Biochemist: How does a small protein grip a surface where greasy aromatic rings lie among charged and polar groups? It has to cover the rings without leaving their neighbours short of hydrogen bonds. That is the problem on PksB, a putative zinc-dependent hydrolase of polyketide biosynthesis from Bacillota.

The target sequence: MTKTQRIYQLRVGFLNFVNYVYLIVDNSSQQAAIVDPAWELQKIVDILHEIDVELVAVLLTHSHFDHVNVVKPLLKLKQPQIYMSAEEIKFYKYNCANLNPITDKEIIKVGETEITCLVTPGHTVGSTCFLVPGHLFTGDTIFIEGCGICNTHGGSAEQMFESIRRVKTEVSSETKVYPGHSFGKKPGYTLSHLMQENIYFQLNKKEQFVDFRMRKNQANAFAFK

The starting minibinder, 63 residues long: EDDDDEDDDREEFMEWLKERLRAQLQQEGFDDDDGGDASVEKLVKEWLKKHKDEFLEFLDGEK

Folding the sequences together gives this model.
Amino acid sequence: MTKTQRIYQLRVGFLNFVNYVYLIVDNSSQQAAIVDPAWELQKIVDILHEIDVELVAVLLTHSHFDHVNVVKPLLKLKQPQIYMSAEEIKFYKYNCANLNPITDKEIIKVGETEITCLVTPGHTVGSTCFLVPGHLFTGDTIFIEGCGICNTHGGSAEQMFESIRRVKTEVSSETKVYPGHSFGKKPGYTLSHLMQENIYFQLNKKEQFVDFRMRKNQANAFAFK
Amino acid sequence: EDDDDEDDDREEFMEWLKERLRAQLQQEGFDDDDGGDASVEKLVKEWLKKHKDEFLEFLDGEK
Repeated sequence: MTKTQRIYQLRVGFLNFVNYVYLIVDNSSQQAAIVDPAWELQKIVDILHEIDVELVAVLLTHSHFDHVNVVKPLLKLKQPQIYMSAEEIKFYKYNCANLNPITDKEIIKVGETEITCLVTPGHTVGSTCFLVPGHLFTGDTIFIEGCGICNTHGGSAEQMFESIRRVKTEVSSETKVYPGHSFGKKPGYTLSHLMQENIYFQLNKKEQFVDFRMRKNQANAFAFK
Repeated sequence: EDDDDEDDDREEFMEWLKERLRAQLQQEGFDDDDGGDASVEKLVKEWLKKHKDEFLEFLDGEK
């Protein structure tokens, strides 16, 4: 089988804040998109150099600081186009050079690689998942172990329910999930695994989902689940 | 000149940290009349005291 693209996973962080950054490399052009660049500019620059790719796009799942804090440094060194949902930009007033608002189902092309934008509100107003064949980059909408919190400004557990229901119906169950954070399991489990093991994929009534997501007495302070 | 960029990054980090802490306190059931704002301010001050050197290095080492 001929691979159109390759995925690289970087674990980055500052103190106890840990994120996953992903590179989507188009094999025919050696052009790359990066998902949610954060925390460690030098690590990102080093891998781009090591694998000898041209960074052409930054894909932002949402506007929280821990998903965007390397965007401006990258713009000083490279001239990528920056993509974020129009709703996220409007609500949070996110701004940077080369910013391109995207809408649901829009396709971003990187060489021959087509990246489909799925706007999945809930964690934030305009949270977005990025889909390439076999791979879904979910930011803080979907984790292997759970879903993102919905109680920050612009969050909605009701929207999160609808967004997860949509992913369950519109994305192939064999698609691997690449979240912004890990809470015990490494990225790359399939949606079919999540349907069996992730409680937020099993709560099929909106009221049950919302009550569970928004429950008090959730343990593990400073961890997102 | 570069100090202006660092001040913006400092503010963005601190606002993010405050919102994250407020959300976590709510999930643990520790709300007060002002939505946890007083507890958040205390936690932020304690975090800054504990991590002062690392935070300053992060702000300087943005490259």

Structural biologist: The binder meets that surface mainly with two helices. Every structure and outcome here comes from computer prediction, not measurement. Mutations are always in the binder, and the partners I name belong to the target.

Biochemist: In the first trial, is binding diminished with tryptophan in place of Phe58 and asparagine in place of Glu62?

Structural biologist: No, it is predicted to be enhanced. Both sit in the second helix. Phe58 rested against the target's Phe14 and Trp39; tryptophan keeps those, reaches Phe65 and Asn69, and hydrogen-bonds to the Trp39 backbone. Glu62 only grazed Asn69, whereas asparagine bonds to the backbone of Trp39 and Leu41. Either mutation could be responsible, and both enter the current lead.

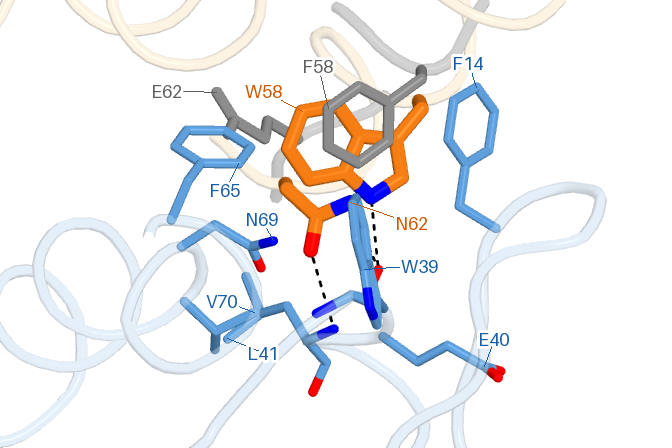
Tryptophan in place of Phe58 and asparagine in place of Glu62, with old side chains gray, new ones orange, and target residues including Trp39, Leu41 and Phe65 blue. Throughout, dashed lines are the polar contacts of just the one model drawn; the discussion ignores those that don't recur across predictions.

Biochemist: What do glutamine in place of Arg20, histidine in place of Glu54 and tyrosine in place of Phe55 do to affinity?

Structural biologist: They reduce it, by prediction. Arg20, in the first helix, loses its packing against the target's Phe224. In the second, histidine keeps the glutamate's partners, but tyrosine hardly reaches Phe14, which Phe55 covered. Lost packing may be the cost.

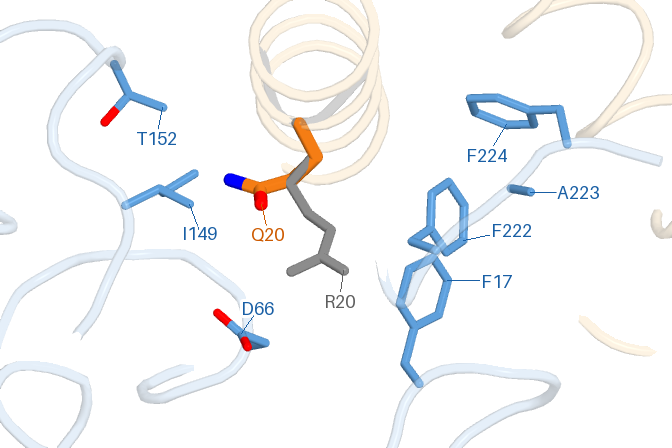
Glutamine in place of Arg20, near target Ile149, Thr152 and Phe224.

Biochemist: Do aspartate in place of Glu19 and asparagine in place of Gly29 impair binding?

Structural biologist: No, predicted binding is left intact. The shorter acid, in the first helix, drops a hydrogen bond to the target's His153 backbone and only brushes Thr152, while the loop asparagine settles against Lys216. With no clear gain, the current lead stays.

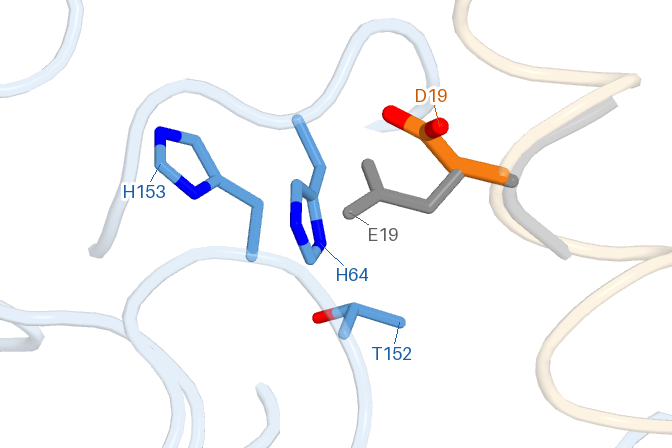
Aspartate in place of Glu19, beside target Thr152 and His153.

Biochemist: Do glutamine in place of Glu19, tyrosine in place of Ala23 and arginine in place of Trp58 strengthen the hold?

Structural biologist: No, it is predicted to get far weaker. No reliable binding arrangement emerges, so new contacts cannot be read. Putting a charge where Trp58 met aromatic rings is one plausible cause.

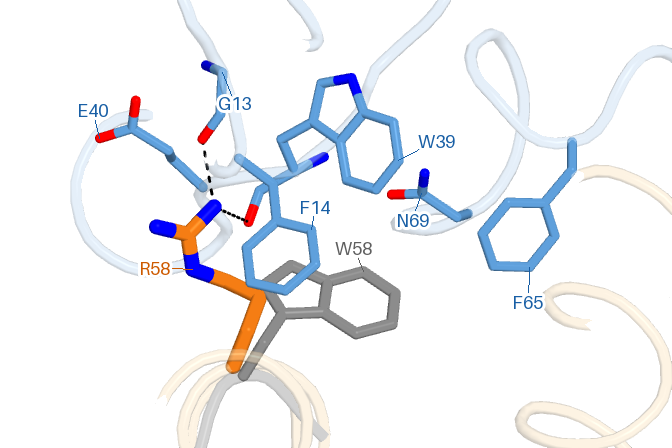
Arginine in place of Trp58, with target Phe14, Trp39 and Phe65.

Biochemist: Is the variant with serine in place of Leu21 and arginine in place of Ala23 predicted to bind more strongly?

Structural biologist: No, it appears to bind much more weakly. In the first helix, serine gives up leucine's hydrophobic contact with the target's Phe224. Arginine packs against Asn151 and bonds to its backbone, but the binder's Glu19 and Gln27 lose hydrogen bonds. The blame cannot be divided.

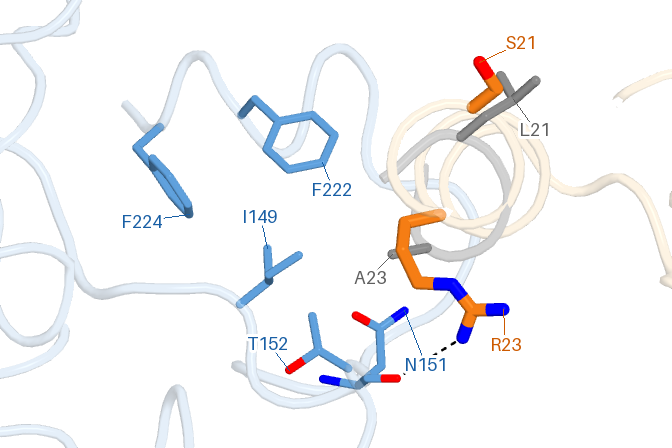
Arginine in place of Ala23 and serine in place of Leu21, near target Asn151 and Phe224.

Biochemist: Is binding diminished with leucine in place of Phe13, lysine in place of Gln26 and alanine in place of Gln27?

Structural biologist: Yes, greatly, in the prediction. All lie in the first helix. Phe13 touched the target's Phe17, Trp39 and Phe65; leucine keeps only Phe65. Lysine loses the hydrogen bond to Asn151, and alanine the one to Arg213, though its backbone bonds survive. Packing and polar links suffer together.

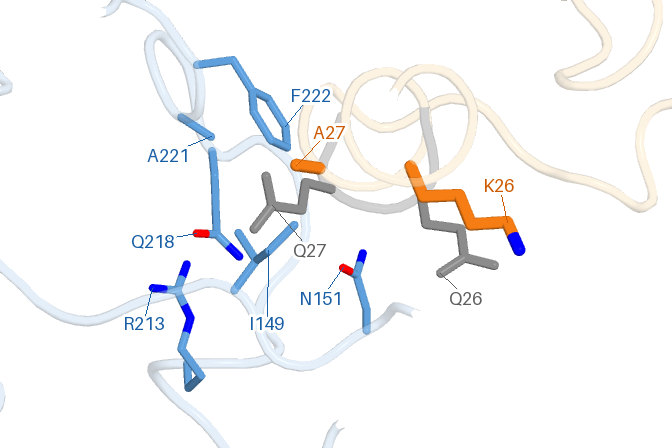
Alanine in place of Gln27 and lysine in place of Gln26, near target Asn151, Arg213 and Gln218.

Biochemist: What happens to affinity with lysine in place of Ala23, arginine in place of Gln24 and asparagine in place of Phe55?

Structural biologist: Predicted affinity falls steeply, and the binder finds no trustworthy placement. Ala23 bonded through its backbone to the target's Asn151, Gln24 skimmed Asn220, and Phe55 lay against Phe14. A small amide seems a poor substitute for that ring, but that is inference.

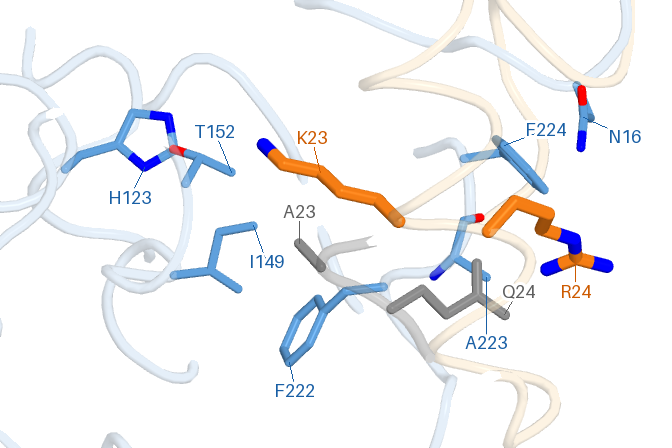
Lysine in place of Ala23 and arginine in place of Gln24, overlaid on the earlier pose near target Thr152 and Phe222.

Biochemist: Do glycine in place of Phe13, glutamate in place of Arg20 and valine in place of Gln24 impair binding?

Structural biologist: Yes, predicted binding is severely impaired. Valine gains packing against the target's Ala221 and Phe222, but glutamate loses Phe224, and glycine leaves only a trace of Phe13's aromatic contacts. Glycine also tends to destabilize helices, which may add to the damage.

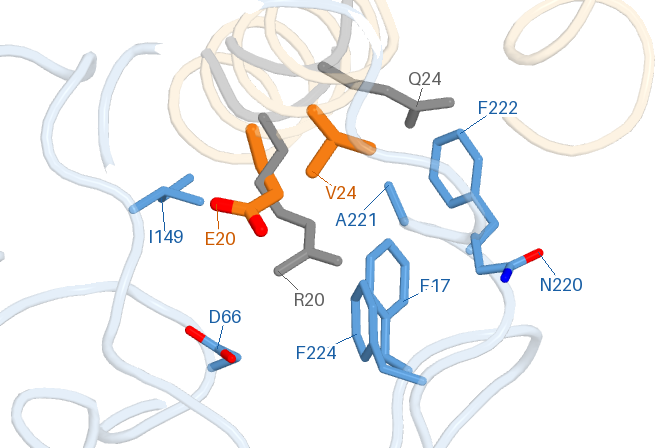
Glutamate in place of Arg20 and valine in place of Gln24, near target Ile149, Ala221 and Phe222.

Biochemist: Is the hold stronger with leucine in place of Trp16, serine in place of Gln27 and phenylalanine in place of Lys63?

Structural biologist: No, it is expected to be far weaker. Trp16, in the first helix, lay against the target's Phe17, Trp39, Phe65 and Asp66, hydrogen-bonding to the last; leucine retains just Phe65. Serine trades glutamine's hydrogen bonds for contact with Ile149. The terminal phenylalanine finds Pro73, apparently too little compensation.

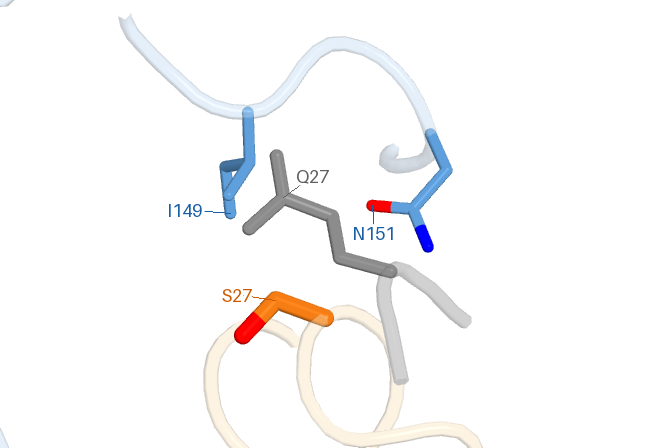
Serine in place of Gln27 near target Ile149 and Asn151, with the old binder overlaid on the new pose.

Biochemist: Does the variant with tryptophan in place of Phe13, isoleucine in place of Phe55 and phenylalanine in place of Lys63 bind more strongly?

Structural biologist: No, much more weakly, as modelled. Tryptophan swaps the target's Phe17 for Phe14, isoleucine still meets Phe14, and Phe63 makes only glancing contacts. The binder's Asn62 loses a hydrogen bond, but contacts appear elsewhere, so these changes hardly explain such a drop.

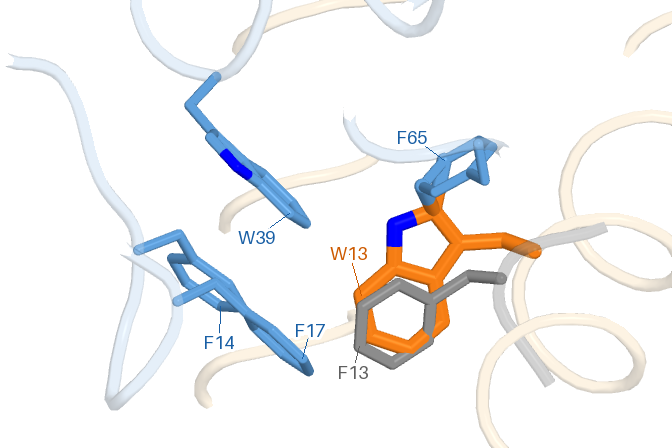
Tryptophan in place of Phe13, among target Phe14, Phe17, Trp39 and Phe65.

Biochemist: Is binding diminished with tyrosine in place of Trp16 and leucine in place of Glu19?

Structural biologist: Yes, it is predicted to be. Tyrosine preserves the hydrogen bond to the target's Asp66 but misses Trp39, suggesting that ring size matters. Leucine still touches Thr152, yet its side chain cannot bond to the His153 backbone.

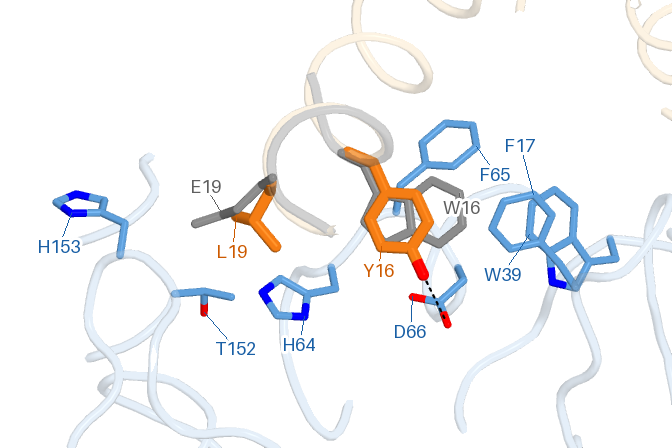
Tyrosine in place of Trp16 and leucine in place of Glu19, near target Trp39, Asp66 and Thr152.

Biochemist: What do glutamate in place of Asp2, tyrosine in place of Phe13 and methionine in place of Glu54 do to affinity?

Structural biologist: They cut predicted affinity sharply, leaving no dependable model of the complex. Asp2 had no stable partner, and Glu54 lay against the target's Phe14 and Leu15. An added hydroxyl at position 13 might be hard to bury among aromatic rings, though nothing isolates it.

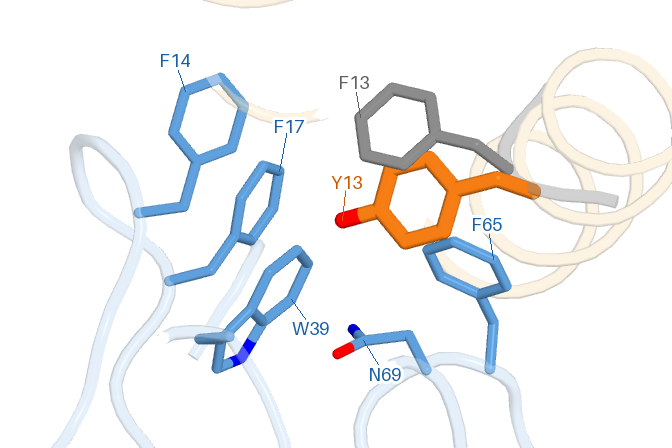
Tyrosine in place of Phe13, overlaid on the earlier pose among target Phe17, Trp39 and Phe65.

Biochemist: Do leucine in place of Asp9, arginine in place of Ala23 and alanine in place of Phe30 impair binding?

Structural biologist: No, they improve predicted binding. Asp9, in the first helix, scarcely met the target's Phe65; leucine packs against it, a more natural partner for a ring. Arginine hydrogen-bonds to Asn151 and rests on Thr152, while loop position 30 has no lasting contact either way. The binder's Gln27 gains Asn220 and Ala221, though Trp16 loses its bond to Asp66. All three join the current lead. The same arginine fared badly alongside Ser21, so context evidently matters.

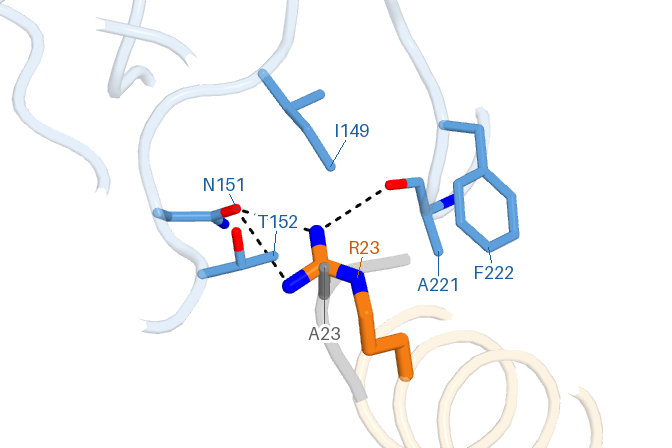
Arginine in place of Ala23, beside target Asn151 and Thr152.

Biochemist: Do leucine in place of Phe13, phenylalanine in place of Trp16 and isoleucine in place of Asp31 strengthen the hold?

Structural biologist: No, modelled binding gets weaker. Leucine loses the target's Phe17, Phe16 keeps tryptophan's partners with a smaller ring, and loop position 31 stays unengaged. The binder's Arg20 gains a salt bridge to Asp66, which apparently cannot offset the thinner packing.

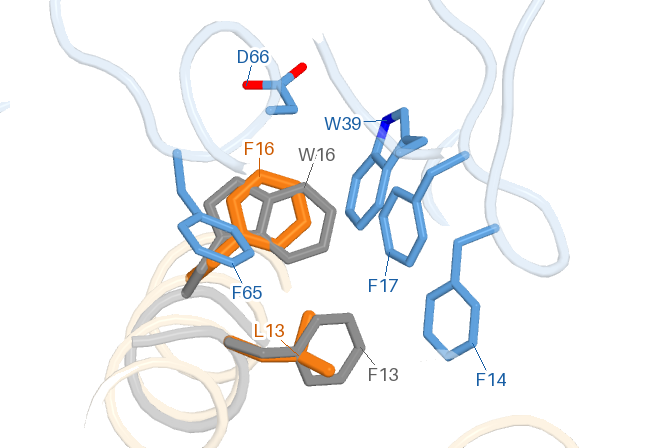
Phenylalanine in place of Trp16 and leucine in place of Phe13, among target Phe17, Trp39 and Phe65.

Biochemist: Is stronger binding predicted with leucine in place of Phe13 and methionine in place of Arg23?

Structural biologist: No, it appears far weaker. Leucine now misses both Phe14 and Phe17 on the target. Methionine packs against Ile149 and Thr152 but gives up the hydrogen bond to Asn151, and the binder's Gln27 slips off Asn220 and Ala221. Either mutation could contribute.

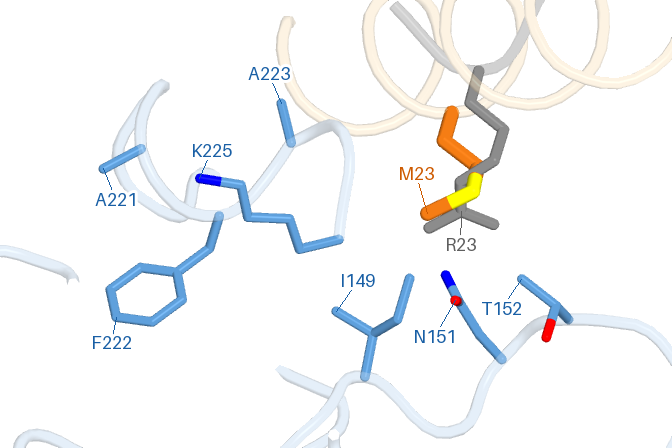
Methionine in place of Arg23, near target Ile149, Asn151 and Thr152.

Biochemist: Is binding diminished with phenylalanine in place of Trp16 and isoleucine in place of Phe55?

Structural biologist: Yes, diminished, by prediction. Both keep their partners, so their own contacts offer little explanation. Elsewhere, the binder's Phe13 loses Phe17 and Asp5 loses its salt bridge to Lys76, perhaps because smaller side chains shift the fit.

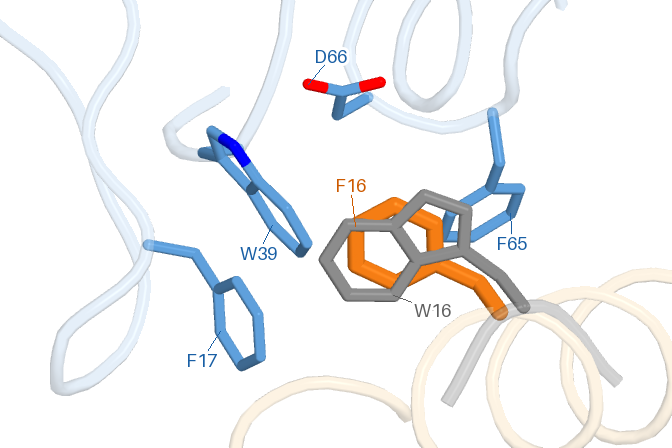
Phenylalanine in place of Trp16, with target Phe17, Trp39, Phe65 and Asp66.

Biochemist: What do glutamine in place of Glu12 and isoleucine in place of Asp31 do to affinity?

Structural biologist: They leave predicted affinity about where it was. Glutamine, in the first helix, still lies against the target's Phe65 but cannot form the salt bridge to Lys72, which therefore seems dispensable. Position 31 remains without a partner. Neither mutation is kept.

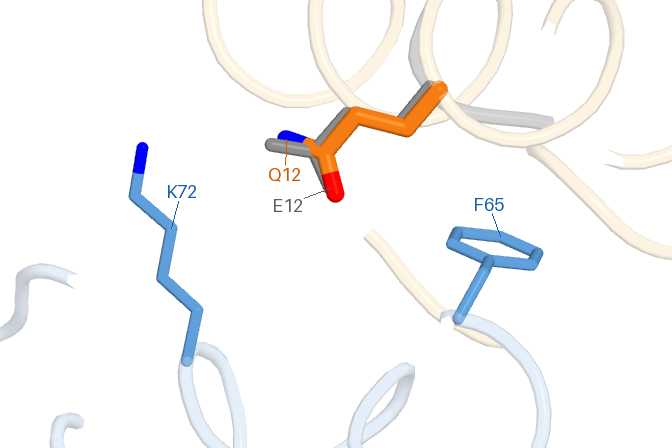
Glutamine in place of Glu12, beside target Phe65 and Lys72.

Biochemist: Do glutamine in place of Arg20 and glutamine in place of Arg23 impair binding?

Structural biologist: No, computed binding is essentially intact, and the current lead stands. Position 20 loses the target's Phe17 and Phe222, and position 23 its bond to Asn151, while the binder's Leu17 regains contact with the target's Phe17. Neither arginine seems essential here.

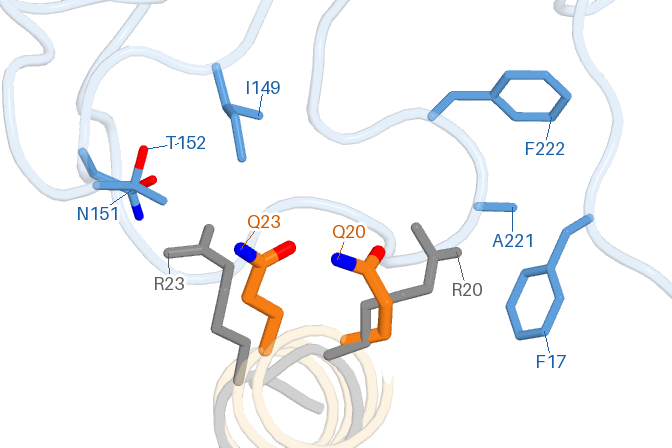
Glutamine in place of both Arg23 and Arg20, near target Phe17, Asn151 and Phe222.

Biochemist: Which design comes out best overall?

Structural biologist: The one carrying Leu9, Arg23, Ala30, Trp58 and Asn62. Its interface is confidently modelled, and it is predicted to bind far better than the start.

Its sequence: EDDDDEDDLREEFMEWLKERLRRQLQQEGADDDDGGDASVEKLVKEWLKKHKDEFLEWLDGNK

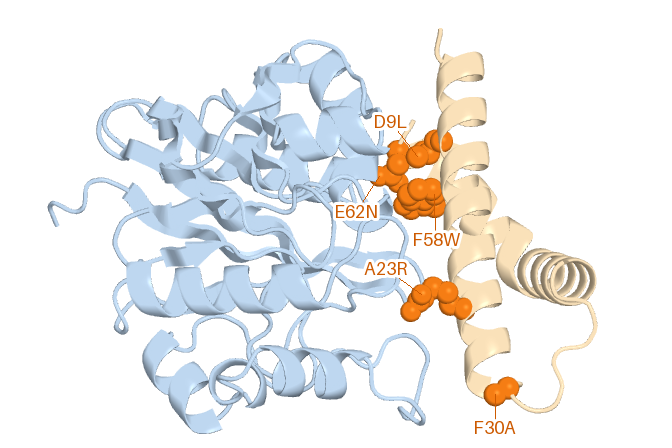
The whole final complex, target pale blue and binder pale orange, with side chains that differ from the start as orange spheres.

Biochemist: So what does this target want from a binder?

Structural biologist: The predictions favor large rings over the target's Phe14, Phe17, Trp39 and Phe65: phenylalanine at binder positions 13 and 55, tryptophan at 16 and 58, and leucine alongside at 9. Around them, they favor neutral amides that bond to the target's backbone, Gln27 to Gln218 and Asn62 to Leu41. The charges at binder positions 12, 20 and 23 look negotiable.

They disfavor shrinking those rings or making them more polar, and even enlarging Phe13 brings no predicted benefit. Every variant that replaces one of them, or shortens Gln27, is predicted to bind worse, although each carries other mutations too, so the evidence lies in the recurring pattern.